Student: The target is an HTH cro/C1-type domain-containing protein: MKRQVDYTWRVAELMAAAGMHNSTDLIPRLAERGIQLSRPQVYRVVHQRPERVSLQMMAALCDIFGCGVEDLITVTASDVRRKRASSAAATSPAPNVVQLNKSVRPRRARVLSDDD

The starting nanobody is: EVQLVESGGGLVQAGGSLRLFCAASGFEFGVYARAWLRQAPGKRREWVAYISVLGDALYADSVRDRFTISRDNAKNTVSLQMNSLKPEDTAIYFCAAARYGSSALARIESIYSHWGQGTQVTVSS

Structure prediction before any mutation:
């Protein structure tokens, strides 16, 4: 039995709920918690779905927003039958075609290099 | 300092409805997960409902389908709509907030760091 697992990164929604409308509003809040990000870096954290974040970043975001880890990231999972089921509205999570019929890791390109 | 104040309690006949409100102040940033708990005379306080910062709700089995928790983050309020009330719903109802919310731990009192003073709900036969 195969499992397809995906996630939704919800930081932008939390910012809206907290009344923060610009990604740079996070910079001083993260700095108070020992995390220094440039404007492009914080933009990516808010608007681009990261594949990797440090646990310290997760904790800082929880403290800033007053939320739990499950509010930052929502997990979905299902037993697989066919891969194109994800084509409809779920295209945002995976461009992989490929994480699909043969498996969720059909090629290396799904990944970025690394991050600090 | 964070303060929570409940309102809307009162006396209602069995089968009736009541809406509780919880106003919060003193949050600098963040909106926290919120919950309602209740304590009937002579009993331990029990969890009733939980709502996450983004509006996802959970309910105790005894109130599921009769109670609805909702939140308005712009006004920093949470409400509990209680329908089809029964005498066993008689209790002091408390509003609570958890800075680091968890749906898995919503039933556990120790996750809630801030509490209101409670409002009495009495359901007569």
């Amino acid at each position: 039995m195969k499992r397809q697992v995906d996630y939704t990164w919800r930081v932008a929604e939390l910012m809206a709920a907290a009344g923060m409308h610009n990604s740079t509003d996070l910079i001083p809040r993260l700095a108070e918690r020992g995390i220094q990000l440039s404007r492009p870096q914080v933009y990516r954290v808010v608007h681009q779905r990261p594949e990797r974040v440090s646990l310290q970043m997760m904790a800082a975001l929880c403290d800033i927003f007053g939320c739990g880890v499950e509010d930052l990231i929502t997990v979905t999972a299902s037993d697989v039958r066919r891969k194109r089921a994800s084509s409809a509205a779920a295209t945002s999570p995976a461009p992989n075609v490929v994480q699909l019929n043969k498996s969720v890791r059909p090629r290396r390109a799904r990944v970025l290099s690394d991050d600090d | 300092e964070v303060q929570l104040v409940e309102s809307g309690g009162g006396l209602v006949q069995a089968g009736g409805s009541l809406r509780l409100f919880c106003a919060a102040s003193g949050f600098e940033f963040g909106v926290y997960a919120r919950a309602w708990l209740r304590q009937a005379p002579g009993k331990r306080r029990e969890w009733v409902a939980y709502i996450s910062v983004l509006g996802d709700a959970l309910y105790a089995d005894s109130v599921r389908d009769r109670f609805t928790i909702s939140r308005d983050n712009a006004k920093n309020t949470v409400s509990l709509q209680m329908n089809s009330l029964k005498p066993e719903d008689t209790a002091i109802y408390f509003c609570a907030a958890a800075r680091y919310g968890s749906s898995a731990l919503a039933r556990i009192e120790s996750i809630y760091s801030h509490w209101g003073q409670g409002t009495q709900v009495t359901v007569s036969s």

Tutor: All the structures and binding effects we discuss are computed, not measured.

Student: Is G30I with Y100H expected to enhance or reduce affinity?

Tutor: It is expected to reduce it sharply, so the start remains the working design. The binder's Y100, in CDR3, rests against target C62 and D63 and hydrogen-bonds to D63, while its G30, in CDR1, grazes target I64, F65 and G66. Histidine may fall short, or isoleucine may crowd the loop, but the variant cannot be placed reliably.

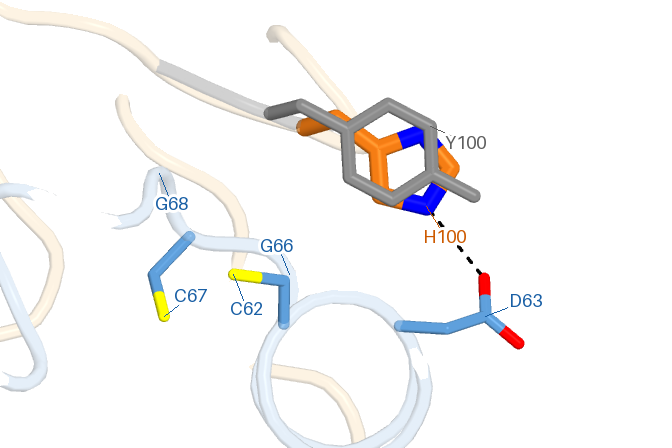
Y100H, old side chain gray and new orange, with target C62, D63 and G66 in blue. Only one of the repeated predictions is pictured each time, with dashes for its possible hydrogen bonds; the text follows the consensus of the predictions, so the two can differ.

Student: Where does L54E land relative to the working design?

Tutor: Far below it in predicted binding. This CDR2 leucine nestles against target R10, E13 and L14. No dependable pose emerges, but glutamate plausibly sacrifices nonpolar packing and repels E13.

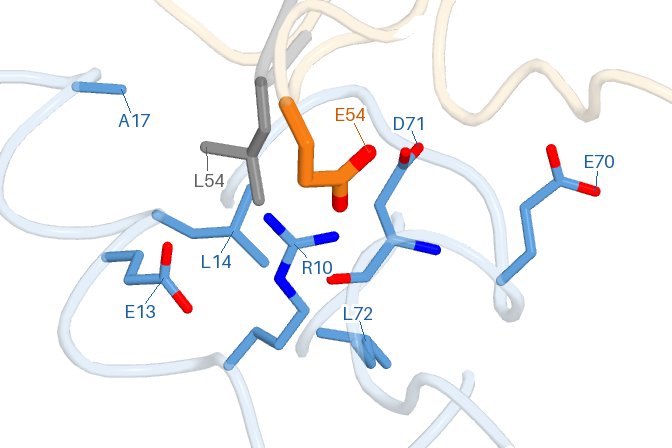
L54E laid onto the earlier pose, near target R10, E13 and L14.

Student: Give me a call on A98Q with S103Y: keep, cut, or indifferent?

Tutor: Cut; predicted binding worsens. In CDR3, A98 skims target G66, and S103 hydrogen-bonds with target E70. Either larger replacement might fit poorly, though the variant's placement is too uncertain to tell.

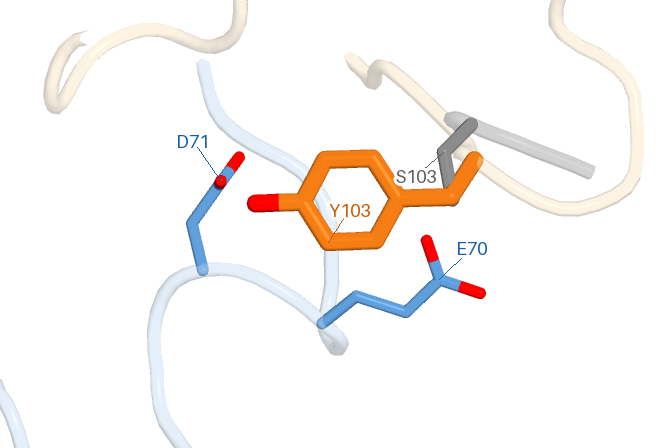
S103Y beside target E70 and D71.

Student: Is V31I with V53A an upgrade or a downgrade?

Tutor: A predicted upgrade, and it becomes the working design. In CDR1, V31 only brushes target A17 and F65, whereas isoleucine packs against the target's helical L14, A17 and A18 and makes a backbone hydrogen bond with F65. In CDR2, alanine loosens valine's contact with target L14, C67 and D71. Fuller coverage of a nonpolar patch may explain the gain, but the pose moves and either mutation could contribute.

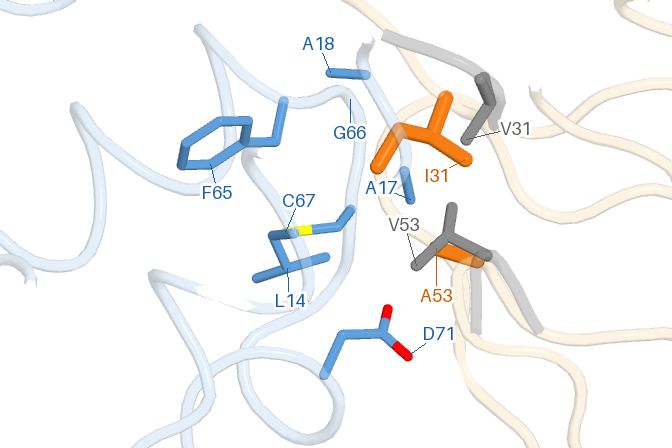
V31I and V53A with target L14, A17, A18, F65, C67 and D71.

Student: Should L54V raise or lower affinity?

Tutor: It is expected to lower it. The binder shifts, and valine retains target R10 and L14 but loses E13, suggesting that leucine's extra reach matters.

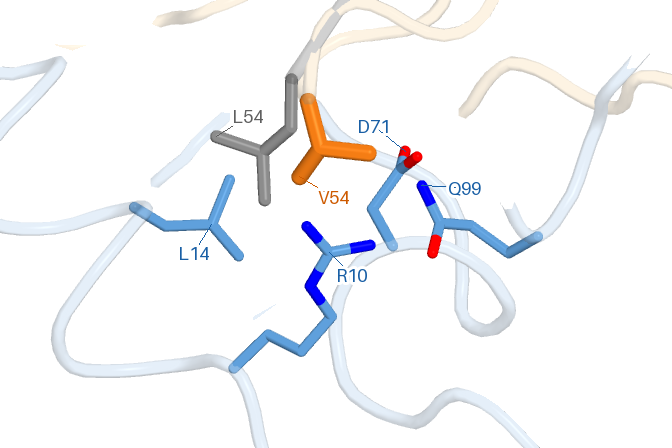
L54V near target R10 and L14, with the old binder laid onto the new pose.

Student: Where does L54G with S103N land?

Tutor: Far below the working design, as modelled, and without a trustworthy pose. Glycine removes the side chain covering target R10, E13 and L14, a likely cost given the other leucine replacements. Asparagine might also disturb serine's hydrogen bonds with target E70.

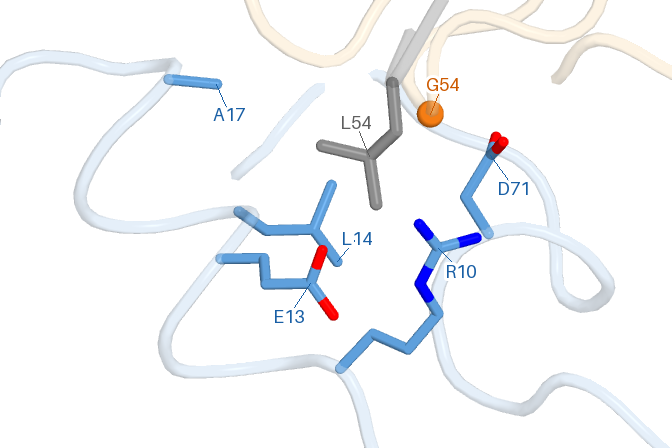
L54G laid onto the earlier pose, near target R10, E13 and L14.

Student: Keep, cut, or indifferent on Y32S with S103K?

Tutor: Cut; computed binding weakens. Serine in CDR1 still touches target G66 but loses Y32's backbone hydrogen bond to it. Lysine lies against target E70 and preserves the backbone hydrogen bond, yet loses serine's other bond and forms no salt bridge. The binder's I31 also loses its packing with target L14 and its bond to F65, so the damage may be distributed.

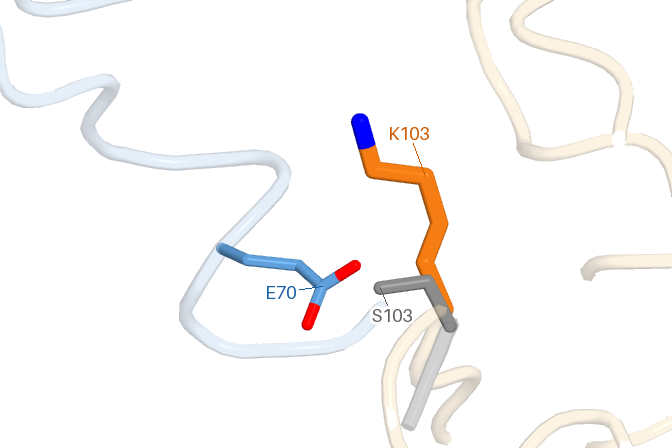
S103K beside target E70.

Student: Is I31Y an upgrade or a downgrade?

Tutor: A predicted downgrade. Tyrosine contacts target L14 and F65 and hydrogen-bonds to L14's backbone, but gives up A17, A18 and the backbone bond with F65. As the pose changes, binder F29 gains target A18, I64 and F65, while binder L54 loses target E13. The ring seems to suit this patch less well than isoleucine.

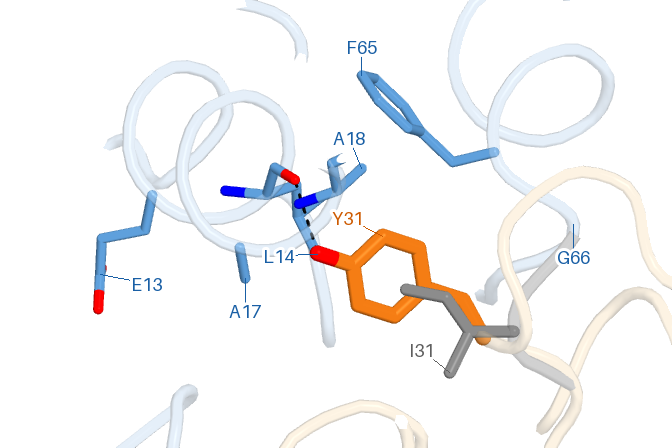
I31Y near target L14, A17, A18 and F65, with the old binder laid onto the new pose.

Student: Is A98T with Y100A expected to enhance or reduce affinity?

Tutor: Expected to reduce it greatly, with no reliable pose. Alanine lacks the ring and hydroxyl that tyrosine offers target C62 and D63, and threonine adds a branch near target G66. Losing tyrosine is a plausible cause, though the effects are inseparable here.

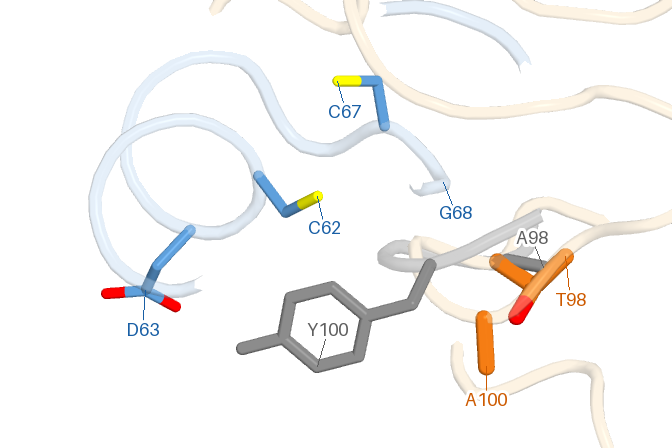
Y100A and A98T laid onto the earlier pose, near target C62, D63 and C67.

Student: Where does F29N fall against the working design?

Tutor: Above it in predicted binding, so it is carried forward. The CDR1 phenylalanine leans on target M20 and R29, while asparagine keeps only M20. A smaller polar group may suit this spot, but the contacts do not explain the gain.

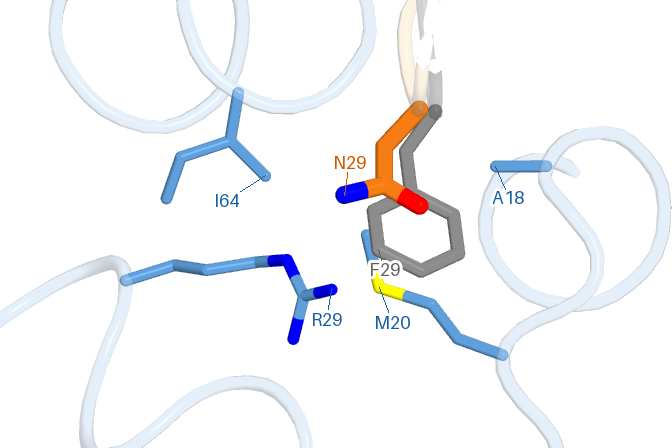
F29N near target M20 and R29, with the old binder laid onto the new pose.

Student: What is your call on R99P?

Tutor: Cut; predicted binding is much worse. Despite the like charge of target R33 nearby, this CDR3 arginine forms a salt bridge with target D63, hydrogen-bonds to its backbone, packs against D63 and G66, and pairs backbones with C67. Proline, lacking both the charge and a backbone NH, merely grazes G66 in an altered pose.

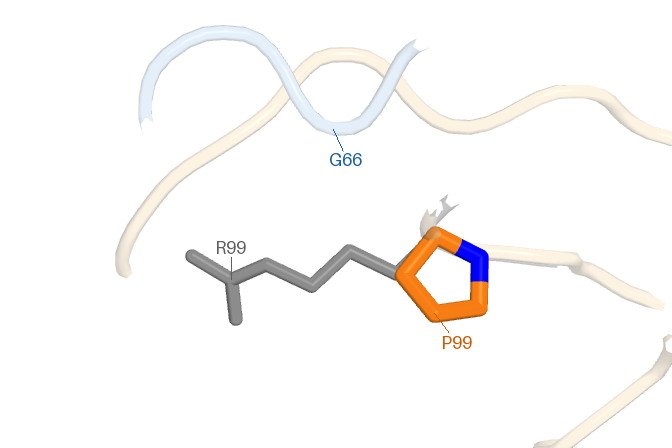
R99P near target G66, with the old binder laid onto the new pose.

Student: Is I31F with D56Q a step up or down?

Tutor: A step down in modelled binding. Phenylalanine retains isoleucine's contacts, while glutamine in CDR2 drops D56's salt bridge with target R10. The binder also shifts, and its R99 stops packing against target D63. Neither mutation can be blamed alone.

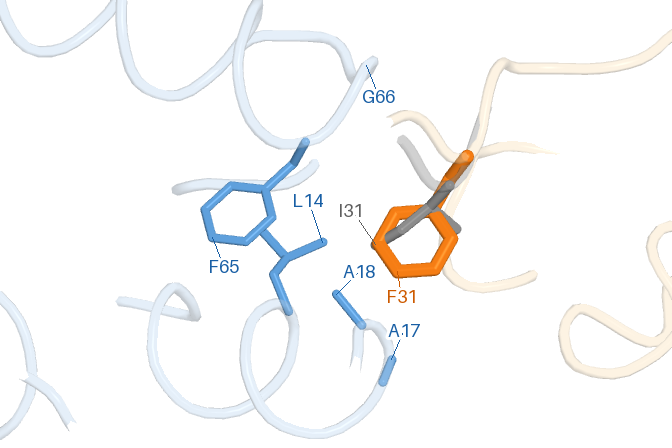
I31F among target L14, A17, A18 and F65.

Student: Should S52N strengthen or weaken binding?

Tutor: It is expected to weaken it greatly. The CDR2 serine hardly reaches target D71; asparagine hydrogen-bonds to it, but binder I31 loses target L14. The new bond may not repay the lost packing and the cost of shedding water, though the size of the drop is unexplained.

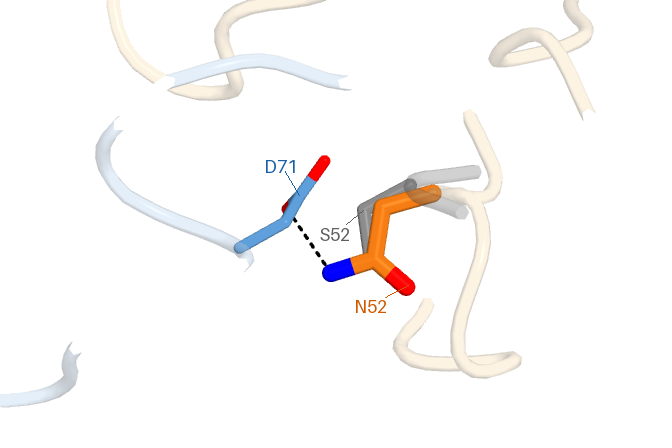
S52N beside target D71.

Student: Where does G30I with R99T land?

Tutor: Far below the working design, by prediction. Isoleucine, like glycine, only skims target I64, F65 and G66. Threonine keeps just the backbone bond to target C67 in a shifted pose, making arginine's lost hold on D63 a suspect.

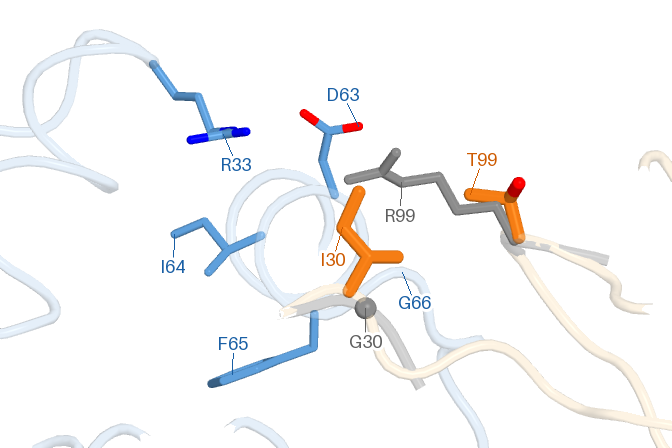
R99T and G30I with target R33, D63, I64, F65 and G66.

Student: Keep, cut, or indifferent on A57V with R99N?

Tutor: Cut; computed binding falls steeply. Neither residue at CDR2 position 57 steadily touches the target. Asparagine loses arginine's bonds and only brushes target G66 and C67. The pose moves and binder Y32 gains packing against G66, apparently too little to compensate.

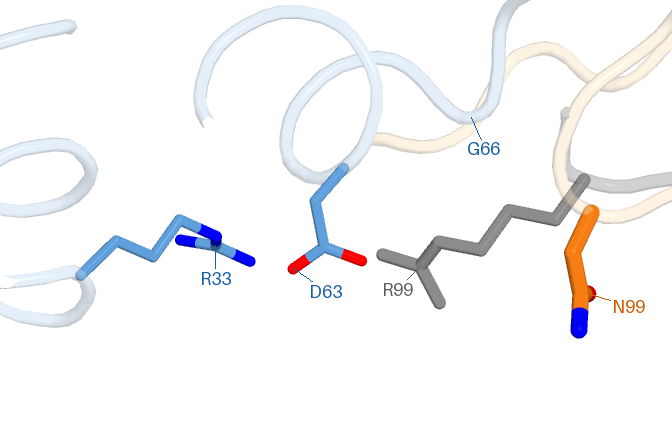
R99N near target R33, D63 and G66.

Student: Is R99T alone an upgrade or a downgrade?

Tutor: A large predicted downgrade. The binder shifts, its backbone bond to target C67 survives, and its Y32 settles against target G66, but the contacts with target D63 vanish. This isolates the mutation and suggests that arginine's long, charged side chain is what matters.

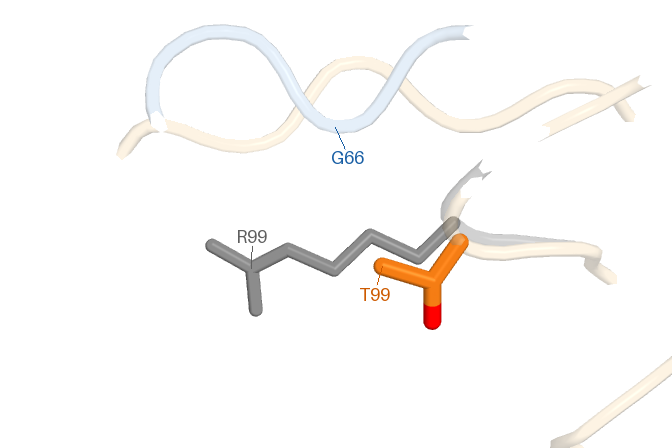
R99T near target G66, with the old binder laid onto the new pose.

Student: Is D56K with L105R expected to enhance or reduce affinity?

Tutor: Expected to enhance it, and both join the working design. Lysine gives up the salt bridge with target R10 and finds no steady partner; CDR3 position 105 has none before or after. The contacts leave the gain unexplained, but that bridge appears dispensable.

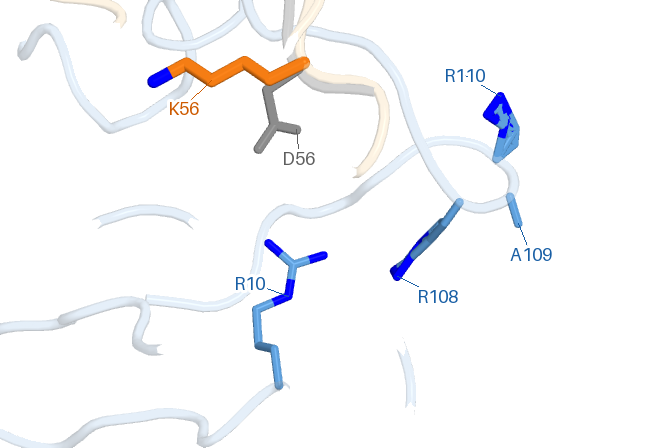
D56K with target R10, R108, A109 and R110.

Student: Which design comes out best overall?

Tutor: The one carrying F29N, V31I, V53A, D56K and L105R: EVQLVESGGGLVQAGGSLRLFCAASGFENGIYARAWLRQAPGKRREWVAYISALGKALYADSVRDRFTISRDNAKNTVSLQMNSLKPEDTAIYFCAAARYGSSARARIESIYSHWGQGTQVTVSS

Its predicted binding is far better than the start's. In its confidently modelled interface, binder N29 also hydrogen-bonds to target R29, and the binder's framework N73 rests against target A17.

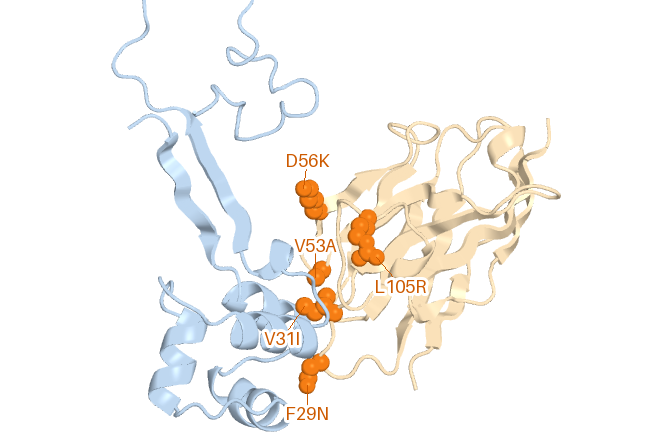
The final complex, target pale blue and binder pale orange, with side chains that differ from the start as orange spheres.

Student: What does this target want from a binder?

Tutor: The predictions favor arginine at binder position 99 to engage target D63, leucine at 54 to span target R10, E13 and L14, and isoleucine at 31 for the nonpolar patch of target L14, A17, A18 and F65. They prefer asparagine to phenylalanine at 29, and a small serine at 52. Tyrosine at 100, against target C62 and D63, and serine at 103, bonded to target E70, also look worth preserving, though that evidence comes only from paired mutations.

They argue against replacing the binder's R99, shortening or adding negative charge at its L54, putting an aromatic ring at 31, or trading nonpolar packing for an extra hydrogen bond at 52.